# A nanobody interface on a bacterial CPCC domain protein

A phenylalanine on one strand of the target, a bacterial cysteine-rich CPCC domain-containing protein, marks the spot where the nanobody's CDR2 and CDR3 loops come together. Around it lies a mixed surface of hydrophobic, polar and charged side chains.

Target sequence: MEKSDKSEEDKLQCPCCDYFTLEKRGGYDICPICFWEDDGMDLNTIDNHSGPNHMTLREGRLNFIKLGACDLSMIKNVLNASERKNFRFEKRVS

Starting nanobody: EVQLVESGGGLVQPGGSLRLSCAASGFTFSRSLMSWVRQAPGKGLEWVATIFPDGIDKDYVDSVKGRFTISRDNAKKSLYLQMNSLRAEDTAVYYCAKTHKPNYEILSRGQGTLVTVSS

Predicted starting complex, target first:
């Protein structure tokens, strides 16, 4: 019997919070962990303005670390710390 | 591709009700802000309502508050608009839309469904 990976482990990494939450990149999916709207930006464009998020990715990443969401107004919409444990995480540096 | 197909429009008398539906495909519905927008004859697009991915947080334009209810079923990839106490000024083509935060700008929309409220 082939060991199967769970569907959660096929997810792609959110550029804002580093959790693997996205089904695809660049499709404007909203990350449930940090509420970043994925317009396709990543660390190589970290200082470009993200129209959907009204900030740079650098700002969004800092906000997540400090506030728990990419934007203070979205804190009520994100998963709590316990729910985050259901997602793979690999910290990246900019 | 993103596909959004609206249904449920029709002719109704003032004070009546209609329920609009939208079938979505080609994107991650459960991870998207979804909106209804409408276009009255001879006018521009008007934002009507938005529902957040979890189905709990909702926003409405003031003119429909208390009369319209937006809802979603993430398992069925479907968006709904329950319209009660309809008025002549609600006459429009209604569009299901995948939208951005925070201004609910339209990414994609369907072809629309016509709602006519005849006085």
């Amino acid at each position: 019997m082939e060991k199967s990976d769970k569907s959660e482990e096929d997810k792609l990494q959110c550029p804002c919070c580093d959790y693997f939450t996205l089904e695809k990149r660049g499709g404007y999916d909203i990350c449930p962990i940090c509420f970043w709207e994925d317009d396709g930006m990543d660390l190589n464009t970290i200082d470009n303005h993200s129209g959907p998020n009204h900030m740079t990715l650098r700002e969004g990443r800092l906000n997540f670390i400090k506030l728990g969401a990419c934007d203070l107004s979205m804190i009520k919409n994100v998963l709590n710390a316990s729910e985050r444990k259901n997602f793979r995480f690999e910290k990246r540096v900019s | 591709e993103v596909q959004l197909v609206e249904s449920g429009g029709g002719l109704v008398q003032p004070g009546g009700s209609l329920r609009l539906s939208c079938a979505a495909s080609g994107f991650t519905f459960s991870r998207s802000l979804m909106s209804w927008v409408r276009q009255a004859p001879g006018k521009g697009l008007e934002w009507v309502a938005t529902i957040f991915p979890d189905g709990i947080d909702k926003d409405y334009v003031d003119s429909v508050k208390g009369r319209f209810t937006i809802s979603r079923d993430n398992a069925k990839k479907s968006l709904y608009l329950q319209m009660n106490s309809l008025r002549a000024e609600d006459t429009a083509v209604y569009y299901c839309a995948k939208t951005h935060k925070p201004n609910y700008e339209i990414l994609s929309r369907g072809q629309g469904t016509l709602v006519t409220v005849s006085s």

Residues are numbered sequentially along each chain, without an antibody numbering scheme. Each step alters the best design so far, called the reference, and is compared with it. All structures and outcomes are computed, and none has been confirmed by experiment.

## The target's strands and the loops facing them

Predicted affinity after the first step, L33->M/N103->D, stands above that of the starting design. In CDR1, methionine rests against target I30 as leucine did, while CDR3 position 103 only grazes target H54 in either form. Binder K101 gains packing against target E37 and N53, suggesting a closer fit of CDR3. Neither substitution can be credited alone, and both enter the reference.

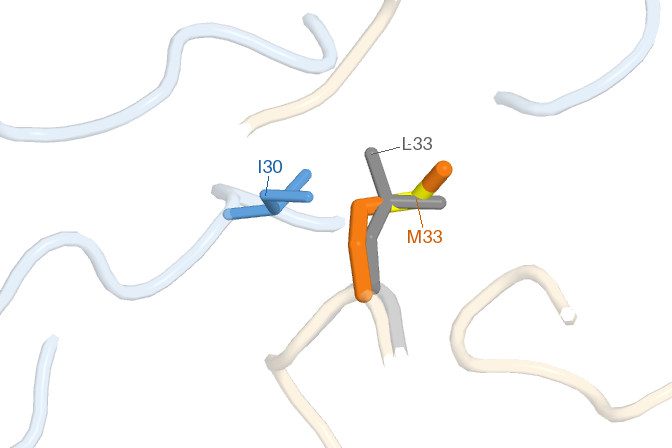
L33->M beside target I30, with the old side chain in gray, the new one in orange and the target in blue. Here and below, any dashes link polar atoms that lie close in one sampled model; only those that persist from model to model count as bonds in the text.

H100->I appears strongly detrimental to predicted binding and is discarded. Isoleucine keeps this CDR3 position in contact with target Y28, E37 and P52, but cannot reproduce the histidine's hydrogen bond to E37. Leaving that carboxylate beside a nonpolar group probably accounts for the cost.

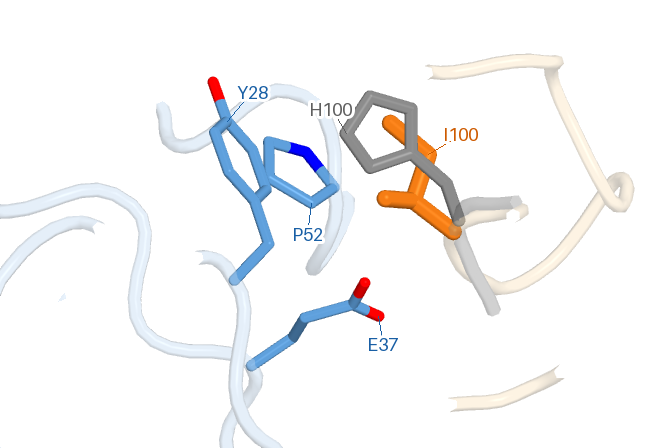
H100->I among target Y28, E37 and P52.

With L107->I in place, the binder is predicted to outbind the reference, and the substitution is kept. Both isomers lie against target Y28 from the end of CDR3. Branching closer to the backbone may suit the aromatic ring better, although the unchanged contacts do not explain the gain.

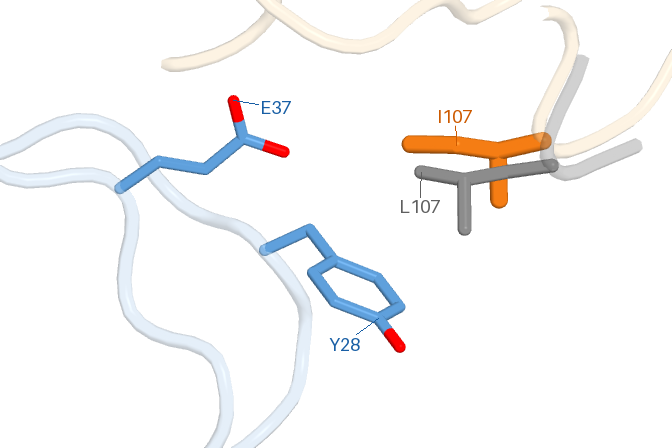
L107->I with target Y28 and E37.

With P53->F, modelled binding suffers greatly, so proline stays. The CDR2 proline sits against target F35, whereas phenylalanine also reaches target I30 and P32. Wider contact brings no benefit here, perhaps because the large ring crowds the interface or because the loop depends on proline's rigidity.

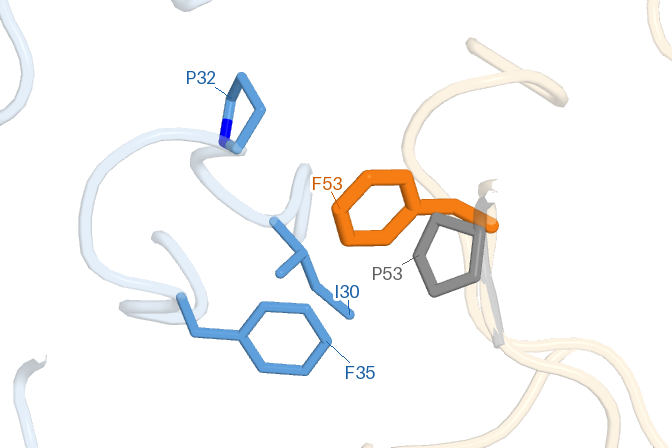
P53->F with target I30, P32 and F35.

Expected affinity after T28->I falls below that of the reference, which keeps threonine. Either CDR1 side chain contacts target E23 and D29, but only threonine has a hydroxyl with which to hydrogen-bond to D29. This acidic patch seems to prefer a polar partner to a purely hydrocarbon one.

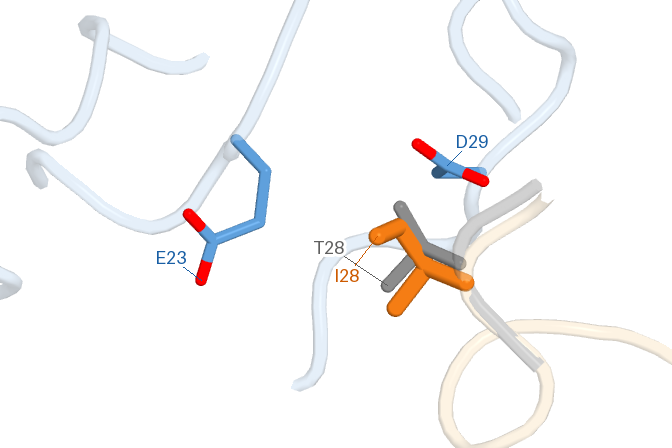
T28->I beside target E23 and D29.

## The middle of CDR3 and the CDR1 flank

K101->Q appears highly detrimental to computed binding and is rejected. The lysine hydrogen-bonds to target N53 and the backbone of target F35, and lies along F35, E37 and N53. Glutamine preserves the F35 contacts and the main-chain bond to E37, but loses the N53 bond and the packing on E37 and N53. Binder H100 and P102 also lose packing against target E37 and P52, respectively, suggesting that the long lysine helps seat its neighbours.

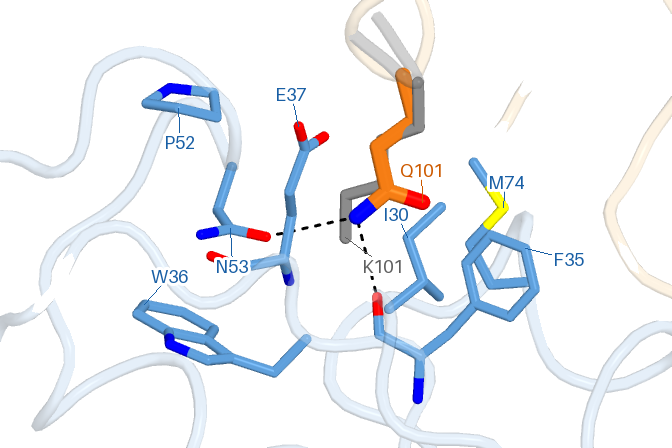
K101->Q with target I30, F35, E37, N53 and M74.

Carrying R31->Q, the binder is predicted to roughly match the reference, and arginine is retained. Glutamine keeps the side-chain hydrogen bond to the backbone of target T21 and the main-chain pairing with target I30. It gives up packing on target D29 and P32, but removes a positive charge near target K11, while binder K98 gains a salt bridge to D29. These changes may cancel.

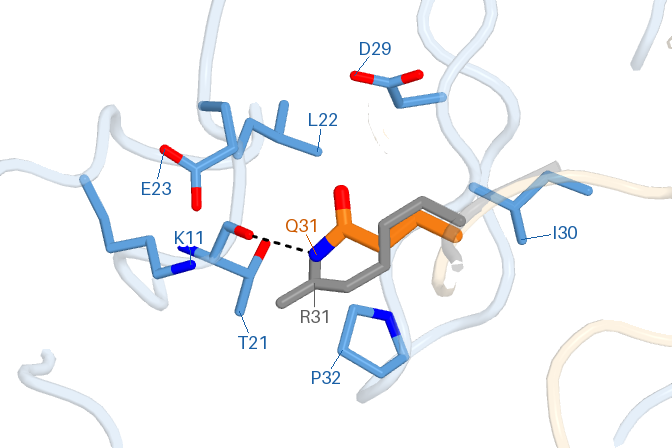
R31->Q with target K11, T21, D29, I30 and P32.

In the case of K101->Y, predicted binding suffers severely, and lysine remains. The variant cannot be placed reliably on the target, so its contacts are unknown. A rigid, neutral ring is plausibly a poor replacement for the flexible chain whose amine reaches target N53 and the F35 backbone.

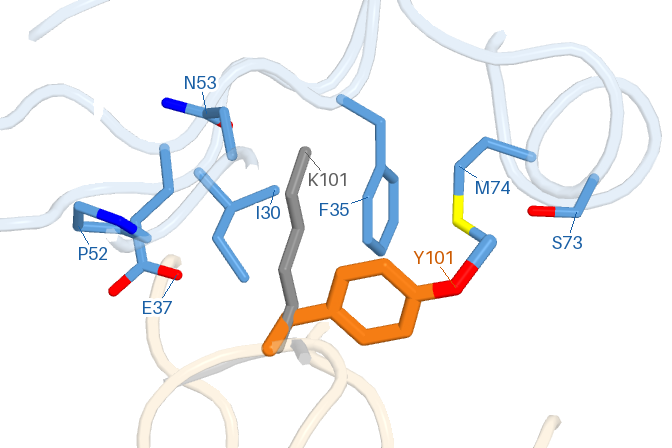
K101->Y with target F35, E37, P52, N53 and M74.

Computed affinity after G26->D stands about level with that of the reference, and the substitution is not adopted. Glycine and aspartate alike make only glancing contact with target K24. No salt bridge forms despite the opposite charges, which fits a peripheral role for this CDR1 position.

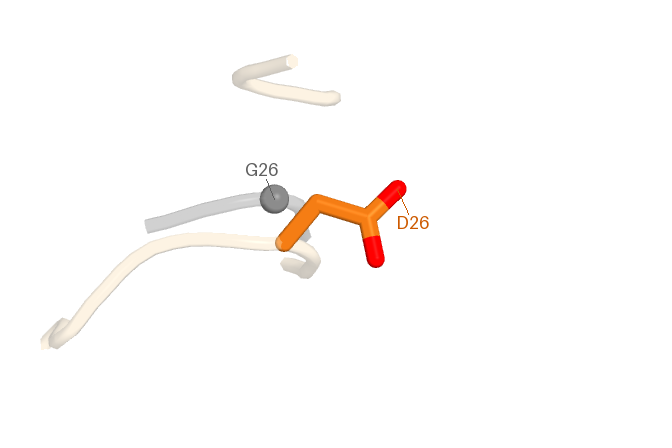
G26->D, with no target residue near enough to be drawn.

R31->I appears very damaging to modelled binding and is dropped. No trustworthy arrangement of the complex emerges. Isoleucine cannot donate the side-chain hydrogen bond that arginine and glutamine both make to the backbone of target T21. Since neutral glutamine is tolerated, loss of that bond or the branched shape is a likelier cause than loss of charge.

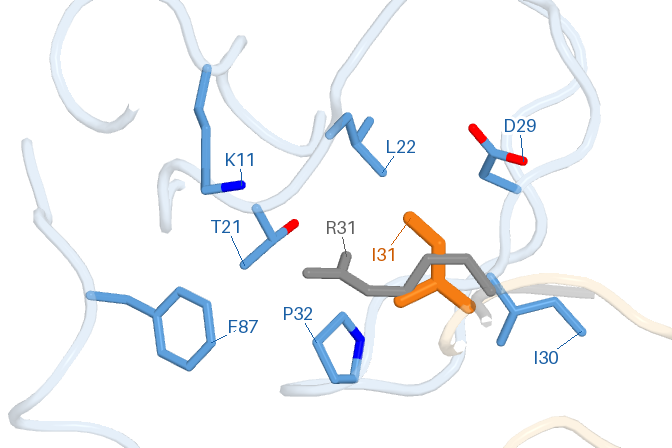
R31->I with target K11, T21, D29, I30, P32 and F87.

With R31->I/D57->F in place, the binder is expected to fall far short of the reference, and neither substitution is kept. Phenylalanine cannot supply the CDR2 aspartate's salt bridge to target K76 or its hydrogen bond to target N77. However, the binding geometry is again uncertain, and R31->I is very costly alone, so this step says little about position 57.

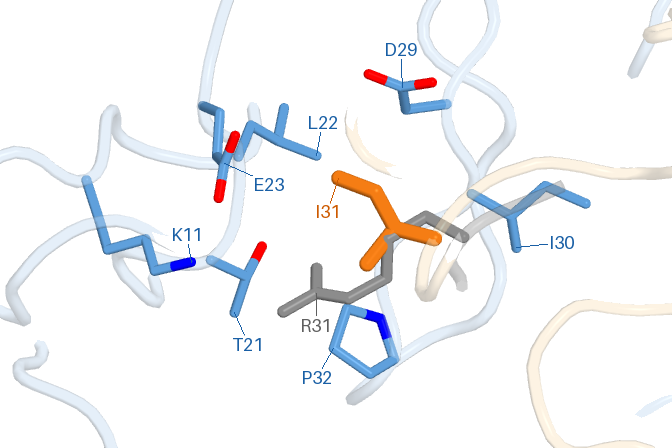
R31->I from the paired step, with target K11, T21, E23, D29, I30 and P32.

As for R31->P, predicted binding deteriorates sharply, and the reference is unchanged. There is no dependable structure to inspect. Proline lacks both a side-chain donor for target T21 and the amide hydrogen that may be needed to pair with target I30, and it could also distort CDR1.

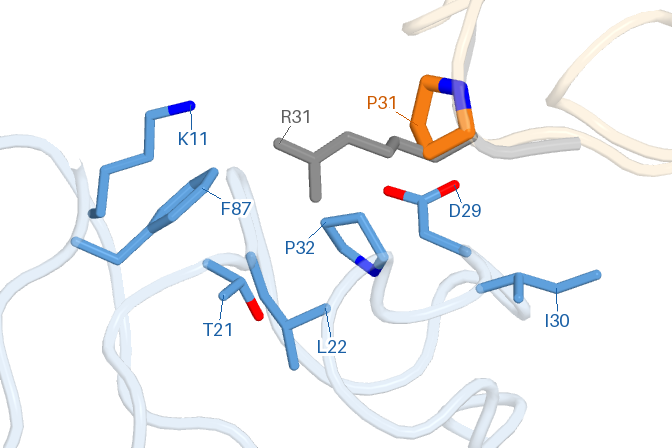
R31->P with target K11, T21, L22, D29, I30 and P32.

## The helical side of the site

Predicted affinity after P102->Y rises above that of the reference, and the tyrosine is carried forward. Proline at this CDR3 position touches target P52 and H54. Tyrosine leaves P52, spreads across target N53, H54, D71 and M74, and hydrogen-bonds to D71, while binder K101 regains contact with M74. A broad ring with a polar tip seems well matched to this partly hydrophobic, partly polar surface.

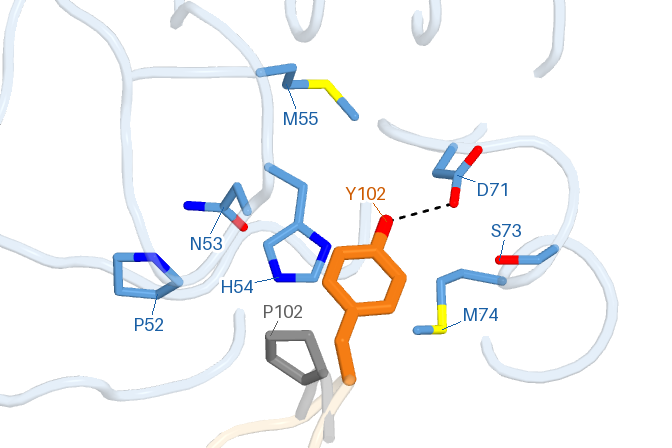
P102->Y with target P52, N53, H54, D71 and M74.

D57->Q appears largely inconsequential for computed binding, so aspartate stays. Glutamine maintains the hydrogen bond to target N77 but forfeits the salt bridge to target K76. That charge pair probably contributes little, as is common where water can compete for the charged groups.

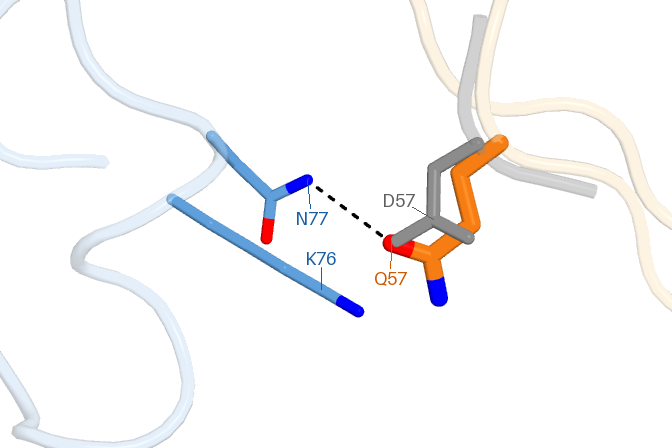
D57->Q beside target K76 and N77.

## Around target Y28 and I30

With I107->K in place, the binder is predicted to underperform the reference, which keeps isoleucine. Lysine still lies against target Y28, as leucine and isoleucine do, so the contact alone does not distinguish them. A compact hydrophobic group may cover the ring better than a flexible, charged one.

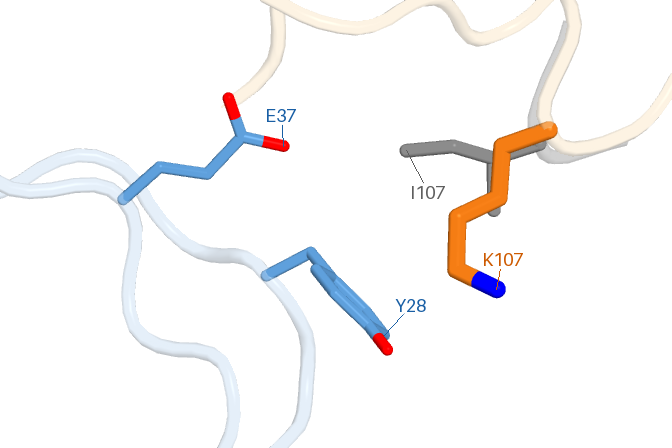
I107->K with target Y28 and E37.

Under M33->I/K101->A, modelled binding suffers, and the pair is set aside. Isoleucine adds target F35 to the existing I30 contact, and binder F52 gains contact with target M74. Alanine retains only the main-chain bond to target E37, losing the lysine's hydrogen bonds to F35 and N53 and its packing on E37, N53 and M74. Binder Y102 also loses its bond to target D71. The missing lysine is a plausible cause, although this step does not separate the substitutions.

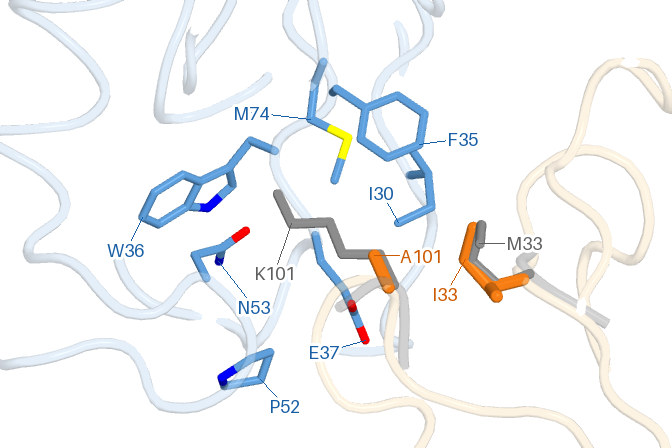
M33->I/K101->A with target I30, F35, E37, N53 and M74.

Expected affinity after G26->E/M33->D stands far below that of the reference, and neither substitution is adopted. The complex cannot be modelled with confidence. Aspartate at position 33 would put a charge where methionine meets the hydrophobic target I30. Because position 26 only brushes target K24 and tolerates aspartate, M33->D is the likelier cause, but it is not tested alone.

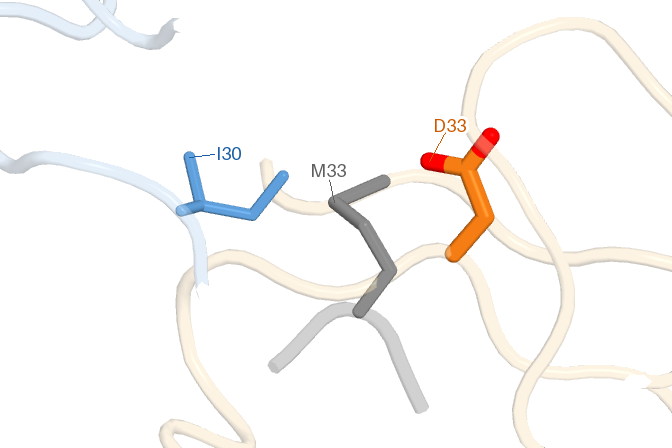
M33->D beside target I30.

## The interface as a whole

The best design combines L33->M/P102->Y/N103->D/L107->I. Its predicted binding is far better than that of the starting nanobody, and its interface is modelled with confidence.

Final nanobody: EVQLVESGGGLVQPGGSLRLSCAASGFTFSRSMMSWVRQAPGKGLEWVATIFPDGIDKDYVDSVKGRFTISRDNAKKSLYLQMNSLRAEDTAVYYCAKTHKYDYEIISRGQGTLVTVSS

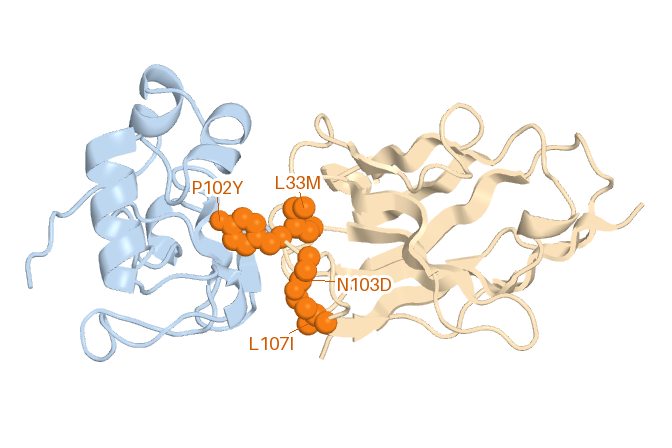
The whole final complex, with the target in pale blue, the binder in pale orange and the side chains that differ from the start as orange spheres.

The predictions favor a CDR3 that combines packing with well-placed hydrogen bonds. Binder H100 pairs with target E37, lysine at 101 reaches target N53 and the F35 backbone, and tyrosine at 102 covers target H54 and M74 while bonding to D71. At position 107, isoleucine is preferred to leucine or lysine against target Y28.

In CDR1, they favor threonine at 28 for target D29, a long hydrogen-bond donor such as arginine or glutamine at 31 for the target T21 backbone, and probably a hydrophobic residue at 33 over target I30. In CDR2, proline at 53 suits target F35, while position 57 accepts aspartate or glutamine as a partner for target N77. An acidic residue at 26 offers no evident gain.

The predictions weigh against nonpolar replacements for the donors at binder positions 28, 31 and 100, proline at 31, large rings at 53 or 101, shortening of K101, and charge at 107 or, less certainly, at 33.